The target, a thioredoxin from Bacillales: MQRLYQLSEIKKMIQERALVLLLIKTNQCGVCESIQAKAAGLLESYAGVKGIYVFMEDAPDTAAEYLALSAPTLLLFCQGKEVYRESRFVRFDELEKVLQRYEEALGNL

The starting binder, an antibody Fv: VH: QVQLVQSGAEVKKPGASVKVSCKASGYTYRSDAIHWVRQAPGQGLEWMGYIKLDTGKPKYNEKFKGKATMTSDTSASTAYMELSSLRSDDTAVYYCARGRSYMPYFDYWGQGTTVTVSS VL: DIVMTQSPSTLSASVGDRVTITCKASQSVYYELAWYQQKPGKAPKLLISDASRLQSGVPSRFSGSGSGTEFTLTISSLQPDDFATYFCQQHFEDPLTFGQGTKLEIK

Co-folded model of the target and the binder:
């Protein structure tokens, strides 16, 4: 997953790529590290999905922009629009179902 | 529903090889992997590694590198594990189990294959 | 490798008892701990993942708690079907490792 440092970089990536998985995390967050590792493993099977992450400490306006009330927060964007989110305990089995659905929808366009 | 069906019990002499199969059926995600777990008689469970069903790429527990070889037939949804240079302490039940590569806990298990190594 | 240590190794209990099994990790695994039940001659059955997430079809008398290095499996009112061996497993890092098991026996 690619590290970003500014909200402007995050917004640009979301607009430029068809599918973007964004992890919003904090320093000294062990569960964030687990979630990041699982997300990276999932994306090995989904090359069309761009994975990015940001520390709240680097871009504190990101939490306000996306209403991320806790860390970790994991967000999926399709064609610039938020289509899925989870916080703290991410259900990666549900996330994979959503990824497959949006990939199929994009393939039918 | 996911189902894992393993090949039957094997009796081997020391120095031989054995190949265990695990046929997966039911719902499958790209991230699905077949994990191999052994259980020696009266002992606990030991993770040996996995093979990804989409790519056929294995990952091994370092302890079993050189002992175990994991392969797959992706078109048949079948994973294989070959054990080489068998010793009496390779006597165990060998389970295959379904996990996702990113969620390495095992929600579906095969019935187990007993491998007995005796002279 | 992360060493998982269960206690007790054997537990004798009666139907209706509340039982608790402990699992300790040699380093933090955060919430990435699973519990399995195994009956003789059968494959293990997943009960709990992520320390406390009860799996579909598992009775609500089973619960998991803990984080970091110390975890518990609790059965609130023991039933005849619950006499089995229980294993914890960390799913935080490779190699995946299991506890040595806790055999739950009829008293």
């Amino acid at each position: 997953m690619q590290r970003l440092y500014q909200l402007s970089e995050i917004k640009k990536m979301i607009q430029e790529r068809a599918l973007v998985l964004l992890l919003i995390k904090t320093n000294q967050c062990g569960v964030c590290e687990s979630i990041q590792a699982k997300a990276a493993g999932l994306l090995e099977s989904y090359a069309g999905v761009k994975g990015i992450y940001v520390f709240m400490e680097d871009a504190p306006d990101t939490a306000a922009e996306y209403l991320a009330l806790s860390a970790p927060t994991l967000l999926l964007f399709c064609q610039g629009k938020e289509v899925y989110r989870e916080s703290r305990f991410v259900r990666f089995d549900e996330l994979e179902k959503v990824l497959q659905r949006y990939e199929e929808a994009l393939g039918n366009l | 529903q996911v189902q894992l069906v393993q090949s039957g019990a094997e009796v081997k002499k020391p120095g031989a090889s054995v190949k265990v199969s695990c046929k997966a059926s039911g719902y499958t995600y790209r991230s699905d992997a077949i994990h191999w777990v052994r259980q020696a008689p009266g002992q606990g469970l030991e993770w040996m590694g996995y093979i990804k069903l989409d790519t056929g790429k294995p990952k091994y527990n370092e302890k079993f590198k050189g002992k175990a070889t994991m392969t797959s037939d992706t078109s048949a949804s079948t994973a294989y594990m070959e054990l080489s240079s068998l010793r009496s302490d390779d006597t165990a039940v060998y389970y295959c189990a379904r996990g996702r590569s990113y969620m390495p806990y095992f929600d579906y298990w095969g019935q187990g294959t007993t491998v007995t190594v005796s002279s | 490798d992360i060493v998982m240590t269960q206690s007790p190794s054997t537990l004798s209990a009666s139907v209706g008892d509340r039982v608790t099994i402990t699992c300790k990790a040699s380093q933090s695994v955060y919430y990435e701990l699973a519990w399995y039940q195994q009956k003789p001659g059968k494959a293990p059955k997943l009960l709990i993942s992520d320390a406390s997430r009860l799996q579909s079809g598992v009775p609500s008398r089973f619960s998991g708690s803990g984080s970091g290095t110390e975890f518990t499996l609790t059965i609130s009112s023991l039933q005849p079907d619950d006499f089995a061996t229980y294993f914890c497993q960390q799913h935080f890092e490779d190699p995946l490792t299991f506890g040595q098991g806790t055999k739950l026996e009829i008293k």

The site on the target was mostly helical. One stretch ran from Gly30 to Ser45, with Lys38 near its middle and Tyr46 just beyond. Another ran from Phe92 to Glu103 and carried the acidic Asp93 and Glu96, preceded by a loop from Arg88 to Arg91. The heavy chain covered the area around target Ser45 and Glu96, while the light chain lay over target Val31, Ser34 and the loop. Both reached target Lys38.

All structures and binding effects here were computed, not measured. Residues are numbered sequentially along each chain, without an antibody numbering scheme. Each round made replacements in the best design so far, called the parent.

Round 1 tried heavy-chain Ser31→Thr, which ranked about level with the parent. In CDR-H1, the serine hydrogen-bonded to target Glu96 through both backbone and side chain. Threonine kept those bonds and added packing against target Leu42 and Glu96, but its extra methyl group brought no evident benefit, so serine stayed.

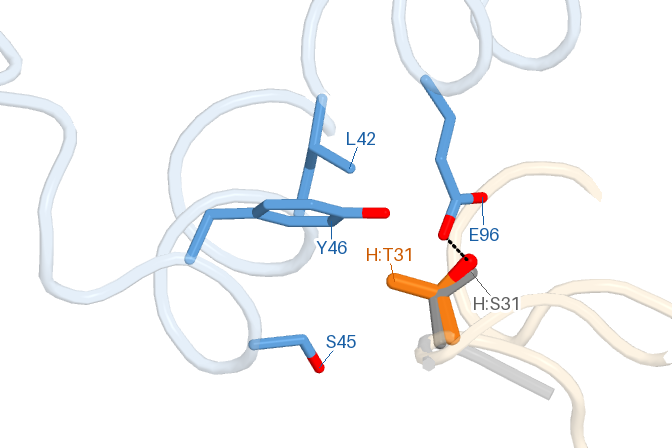
Heavy-chain Ser31→Thr, with the old side chain in gray, the new one in orange, and target Leu42, Ser45, Tyr46 and Glu96 in blue. Throughout, dashed lines are the polar contacts of just the one model drawn; some don't hold up in repeat predictions, and the text doesn't count them.

In round 2, the design with heavy-chain Arg100→Asn was predicted to bind worse. This CDR-H3 arginine formed a salt bridge with target Glu96, whereas the asparagine could not be placed with confidence. A short, neutral side chain probably lacked the reach and charge to serve this acidic patch.

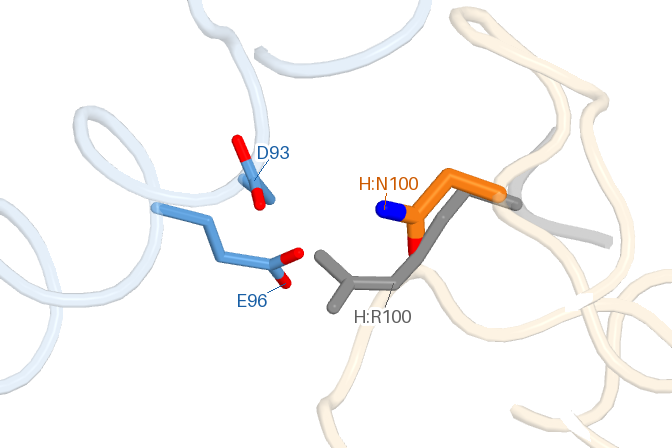
Heavy-chain Arg100→Asn beside target Asp93 and Glu96.

Round 3 combined heavy-chain Tyr29→Asn + light-chain Tyr30→Glu and left predicted binding about the same. The heavy-chain ring had rested on target Glu96, Lys97 and Gln100, while asparagine only grazed Glu96. Light-chain position 30 moved its contact from target Gly30 to Val31. New hydrogen bonds elsewhere, including one from heavy-chain Lys52 to the backbone of target Gly41, may have offset the lost packing. Neither replacement was kept.

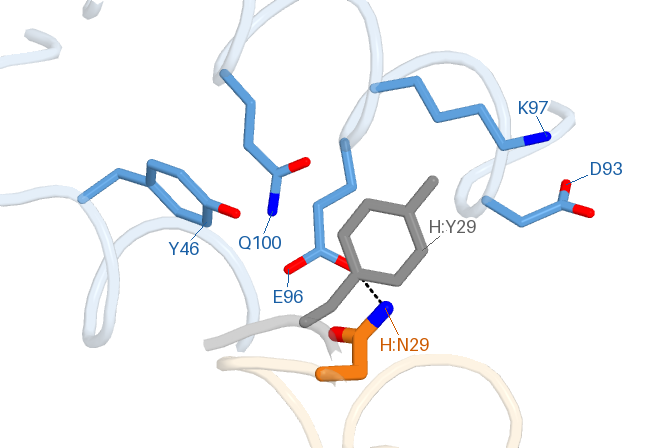
Heavy-chain Tyr29→Asn with target Tyr46, Asp93, Glu96, Lys97 and Gln100.

Heavy-chain Arg30→Pro, in round 4, was neither superior nor inferior by the score. Arginine had made a salt bridge with target Glu103, a hydrogen bond to the backbone of target Ser45 and contact with target Tyr46. Proline merely brushed that surface. The contacts do not explain why so much could be lost so cheaply, and the parent was retained.

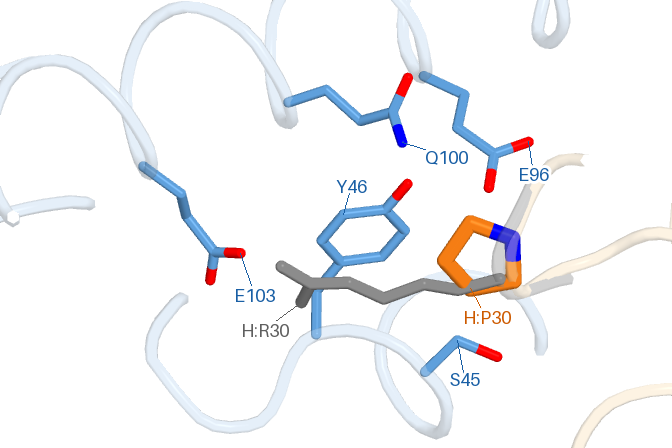
Heavy-chain Arg30→Pro near target Ser45, Tyr46, Glu96, Gln100 and Glu103.

Round 5 introduced light-chain Glu32→Met, which was expected to enhance affinity. The CDR-L1 glutamate had hydrogen-bonded to target Ser34 and formed a salt bridge with target Lys38. Methionine instead lay against that lysine, and new hydrogen bonds joined light-chain Tyr31 to the backbone of target Val90 and the light-chain His91 backbone to target Lys38. Lysine has a long hydrocarbon stem, and covering it may have paid better than pairing its tip with a carboxylate that had to shed water. This design became the parent.

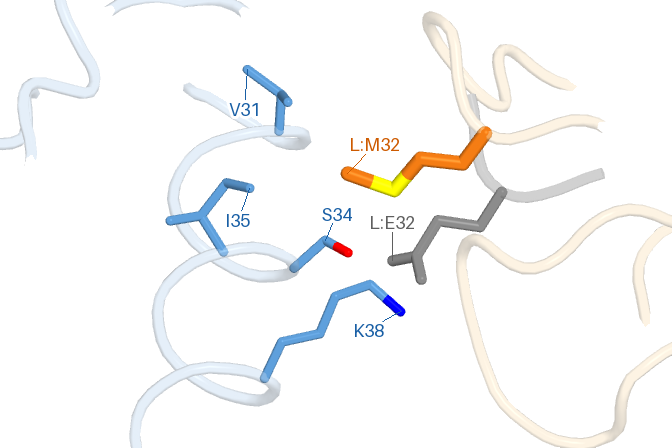
Light-chain Glu32→Met among target Val31, Ser34, Ile35 and Lys38.

In round 6, light-chain His91→Tyr + Leu96→Pro ranked higher, and both were carried forward. Direct contacts at these CDR-L3 positions were unchanged: position 91 kept its backbone hydrogen bond to target Lys38, and position 96 had no lasting contact before or after. However, heavy-chain Tyr102 gained packing on target Gly41, as did heavy-chain Met103 on target Lys38. The pair may have helped seat the neighbouring CDR-H3, though neither replacement can be credited alone.

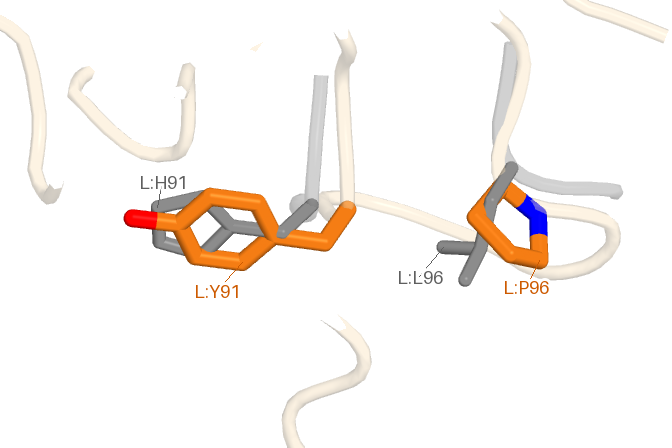
A close-up of light-chain His91→Tyr + Leu96→Pro.

Round 7 tested heavy-chain Tyr102→Leu, which was inferior by the score. The CDR-H3 tyrosine spanned both helical stretches, touching target Lys38, Gly41, Leu42 and Phe92 and hydrogen-bonding to target Glu96. Leucine held on to the first stretch but lost target Phe92 and Glu96. Being hydrophobic was apparently not enough without the ring's reach.

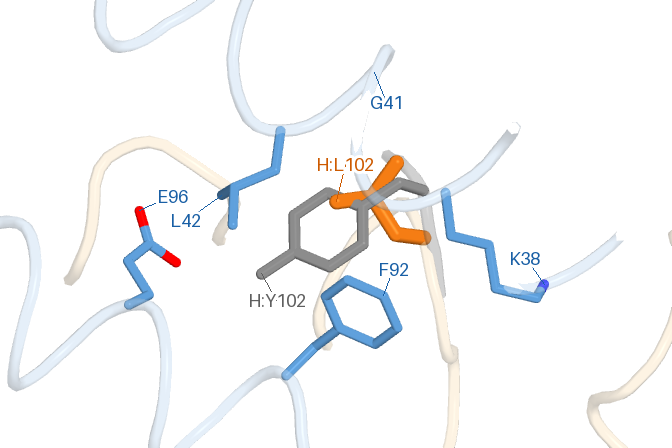
Heavy-chain Tyr102→Leu with target Lys38, Gly41, Leu42, Phe92 and Glu96.

With heavy-chain Met103→Glu in round 8, expected affinity hardly moved. Glutamate packed against target Lys38 and Phe92 as methionine had, without forming a salt bridge to the lysine. This position seemed to accept either flexible side chain, charged or not. Methionine remained.

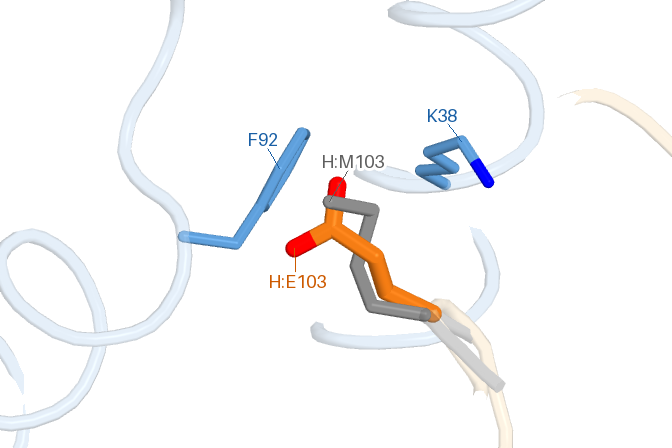
Heavy-chain Met103→Glu beside target Lys38 and Phe92.

Round 9 made the replacement heavy-chain Tyr102→Asn, and the design was predicted to bind far worse. Asparagine packed on and hydrogen-bonded with target Lys38 but gave up target Gly41, Leu42, Phe92 and Glu96. From tyrosine to leucine to asparagine, the ranking fell as the covered surface shrank, suggesting that this spot rewarded a large, mostly nonpolar side chain.

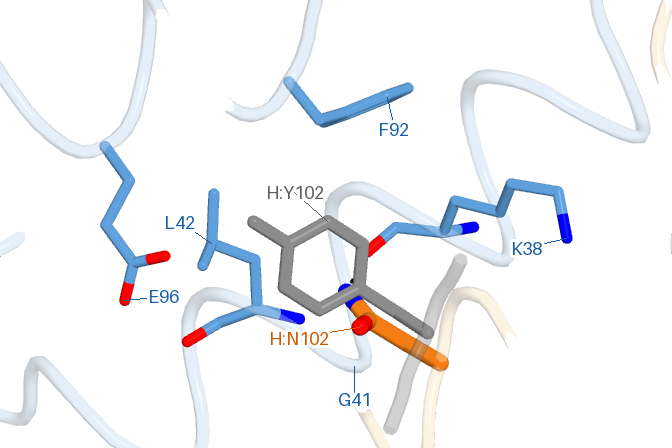
Heavy-chain Tyr102→Asn with target Lys38, Gly41, Leu42, Phe92 and Glu96.

Light-chain Phe92→Trp ranked lower in round 10. The CDR-L3 phenylalanine lay against target Gly30 and Ser34, and its backbone hydrogen-bonded to target Ser34 and Lys38. Tryptophan traded target Gly30 for Val31 and lost the bond to Ser34, while light-chain Met32 lost touch with target Ile35. The larger ring may have disturbed a close fit along this helix.

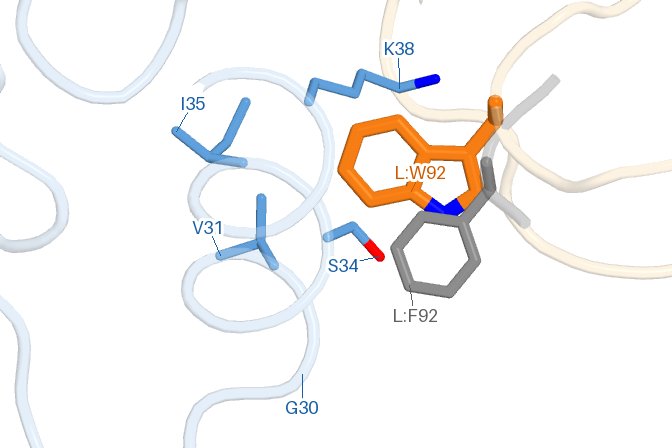
Light-chain Phe92→Trp alongside target Gly30, Val31, Ser34, Ile35 and Lys38.

Round 11 tried light-chain Tyr30→Asp, with no real change in predicted binding. The CDR-L1 tyrosine had covered target Gly30 and Val31. Aspartate kept the valine contact and formed a salt bridge with target Arg88. Exchanging some packing for a charge pair looked like an even trade, and it was not adopted.

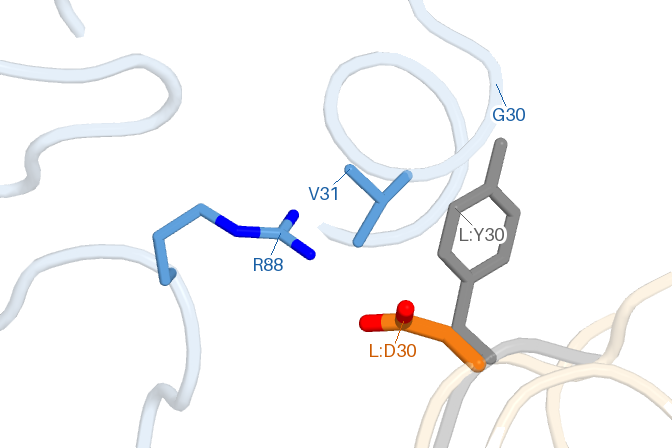
Light-chain Tyr30→Asp near target Gly30, Val31 and Arg88.

In round 12, light-chain Arg53→Tyr ranked alongside the parent. The CDR-L2 arginine had mixed surroundings, forming a salt bridge with target Asp93 while sitting near the positive target Arg91. Tyrosine packed on that target arginine, which also gained a salt bridge to light-chain Asp50. These gains and new heavy-chain hydrogen bonds may have been cancelled by losing the original salt bridge and the contact between light-chain Met32 and target Ile35. The parent stood.

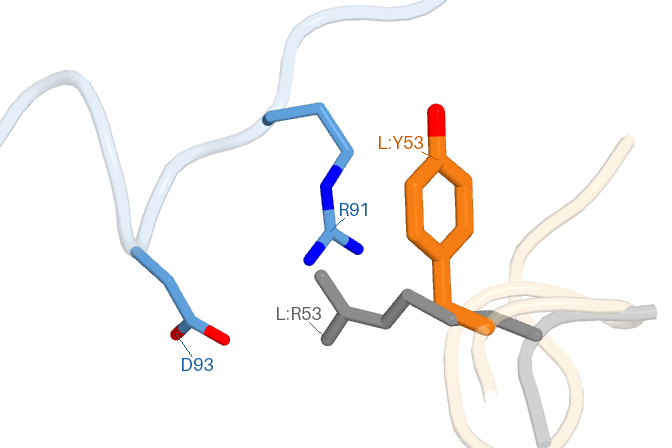
Light-chain Arg53→Tyr beside target Arg91 and Asp93.

Round 13 applied light-chain Met32→Glu, a reversal that was expected to reduce affinity. Glutamate recovered its hydrogen bond to target Ser34 and salt bridge with target Lys38, but lacked methionine's contact with target Ile35. Backbone hydrogen bonds from heavy-chain Tyr102 to target Lys38 and from light-chain Phe92 to target Ser34 also vanished. Methionine had now outranked glutamate in two backgrounds, strengthening the case for nonpolar packing here.

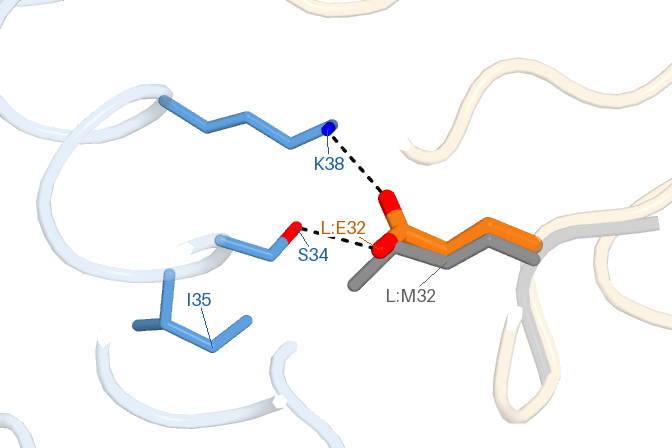
Light-chain Met32→Glu with target Ser34, Ile35 and Lys38.

Heavy-chain Lys52→Asn + light-chain Tyr30→Leu, in round 14, was far inferior by the score. The CDR-H2 lysine had hydrogen-bonded to target Ser45, which asparagine scarcely reached, and leucine kept target Val31 but lost Gly30. The binder also shifted on the target, and heavy-chain Ser31 lost its backbone bond to target Glu96. Since light-chain position 30 had tolerated other residues, the lysine's removal was the likelier cause, although this round could not separate the two.

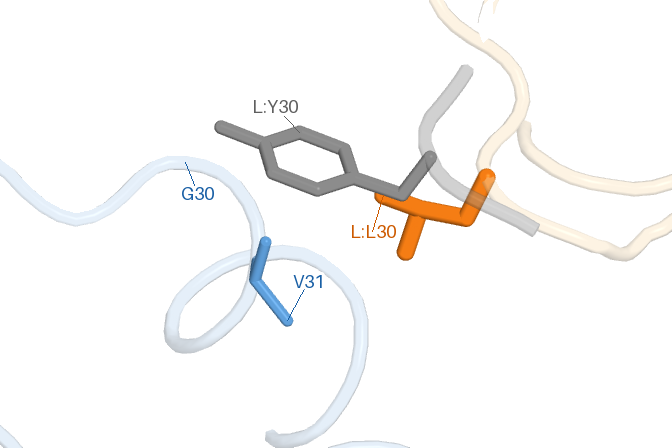
Light-chain Tyr30→Leu next to target Gly30 and Val31.

Round 15 paired heavy-chain Lys52→Glu + light-chain Tyr91→Arg and ranked far lower. The hydrogen bond to target Ser45 again gave way to a glancing contact. The new arginine kept the backbone bond to target Lys38 but put a positive charge beside it, and that lysine lost its packing with heavy-chain Met103 and its bond to the heavy-chain Tyr102 backbone. Charge repulsion, the loss of heavy-chain Lys52, or both could have been responsible.

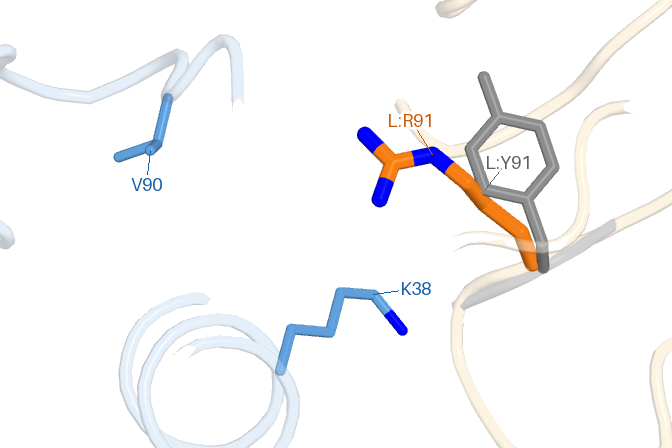
Light-chain Tyr91→Arg near target Lys38 and Val90.

In round 16, the design with heavy-chain Pro104→Asn was predicted to bind better and became the parent. Neither residue made a persistent contact with the target, so the effect was probably indirect: removing proline's rigid ring may have let CDR-H3 settle differently. Heavy-chain Ser101 gained a hydrogen bond to the backbone of target Gly41, and the heavy-chain Arg30 backbone gained bonds to target Ser45 and Glu96. In exchange, heavy-chain Tyr102 lost its hydrogen bonds to target Lys38 and Glu96, and heavy-chain Arg100 stopped packing against target Asp93.

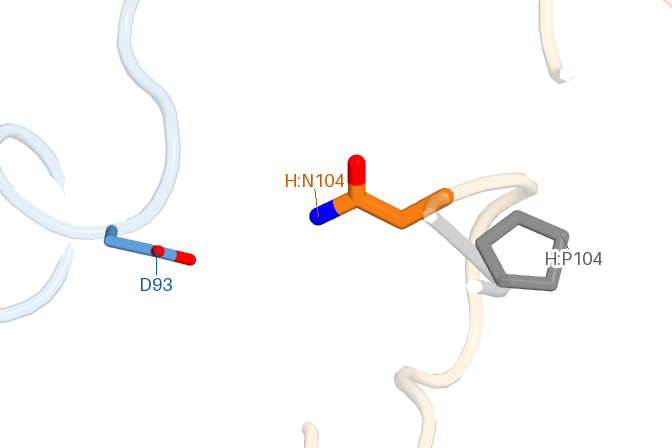
Heavy-chain Pro104→Asn with target Asp93.

Round 17 repeated heavy-chain Ser31→Thr, which this time ranked lower. Threonine again packed against target Leu42 and Glu96, but now lost its backbone bond to the glutamate. The bonds just gained by heavy-chain Arg30 and Ser101 disappeared too, although heavy-chain Tyr102 and Met103 recovered contacts. A methyl group that had been harmless in the starting design seemed to conflict with the rearranged loops, so serine stayed.

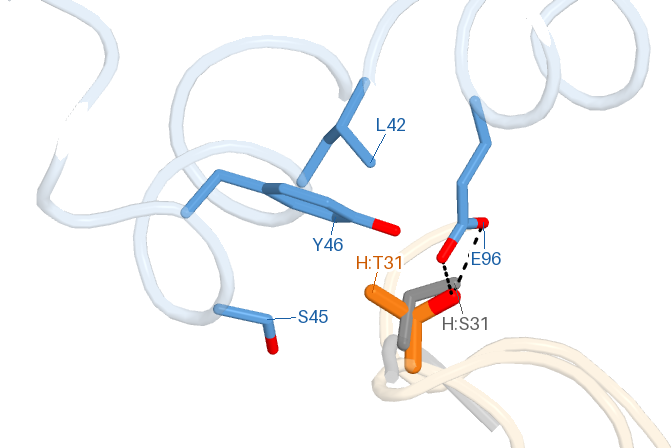
Heavy-chain Ser31→Thr among target Leu42, Ser45, Tyr46 and Glu96.

The best design overall came from round 16 and carried heavy-chain Pro104→Asn together with light-chain Glu32→Met + His91→Tyr + Leu96→Pro. It ranked far higher than the start, and its interface was predicted with confidence.

Its sequence: VH: QVQLVQSGAEVKKPGASVKVSCKASGYTYRSDAIHWVRQAPGQGLEWMGYIKLDTGKPKYNEKFKGKATMTSDTSASTAYMELSSLRSDDTAVYYCARGRSYMNYFDYWGQGTTVTVSS VL: DIVMTQSPSTLSASVGDRVTITCKASQSVYYMLAWYQQKPGKAPKLLISDASRLQSGVPSRFSGSGSGTEFTLTISSLQPDDFATYFCQQYFEDPPTFGQGTKLEIK

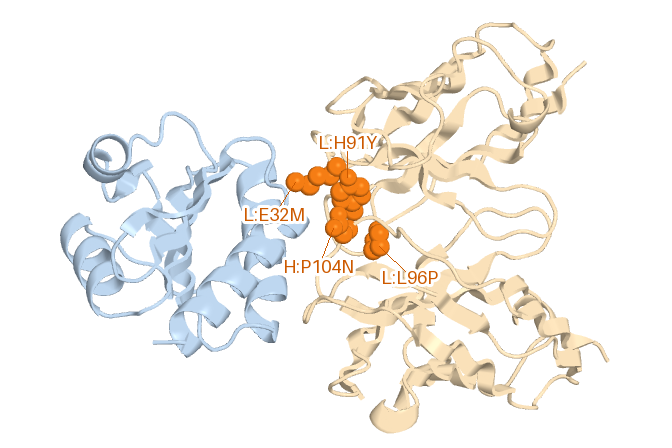
The whole final complex, with the target in pale blue, the binder in pale orange and side chains that differ from the start as orange spheres.

Against this target, the predictions favored a large aromatic residue at heavy-chain position 102, spanning target Lys38, Leu42 and Phe92, and a long, positive heavy-chain Arg100 facing target Glu96. The small heavy-chain Ser31 suited that same glutamate. Along target Ser34, Ile35 and Lys38, they preferred the nonpolar light-chain Met32, supported by light-chain Phe92 and backbone hydrogen bonds from CDR-L3. Loop shape appeared to count as well, through heavy-chain Asn104 and the light-chain pair Tyr91 and Pro96. Heavy-chain Lys52, which reached target Ser45, looked worth keeping, though it was never replaced alone.

There was more freedom at heavy-chain positions 30 and 103 and light-chain positions 30 and 53. The predictions argued against shrinking heavy-chain Tyr102 or Arg100, enlarging light-chain Phe92 or, in the final setting, heavy-chain Ser31, and possibly against placing positive charge beside target Lys38. They also disfavored glutamate at light-chain position 32 despite its salt bridge: that target lysine seemed best met with nonpolar packing and hydrogen bonds from the binder's backbone.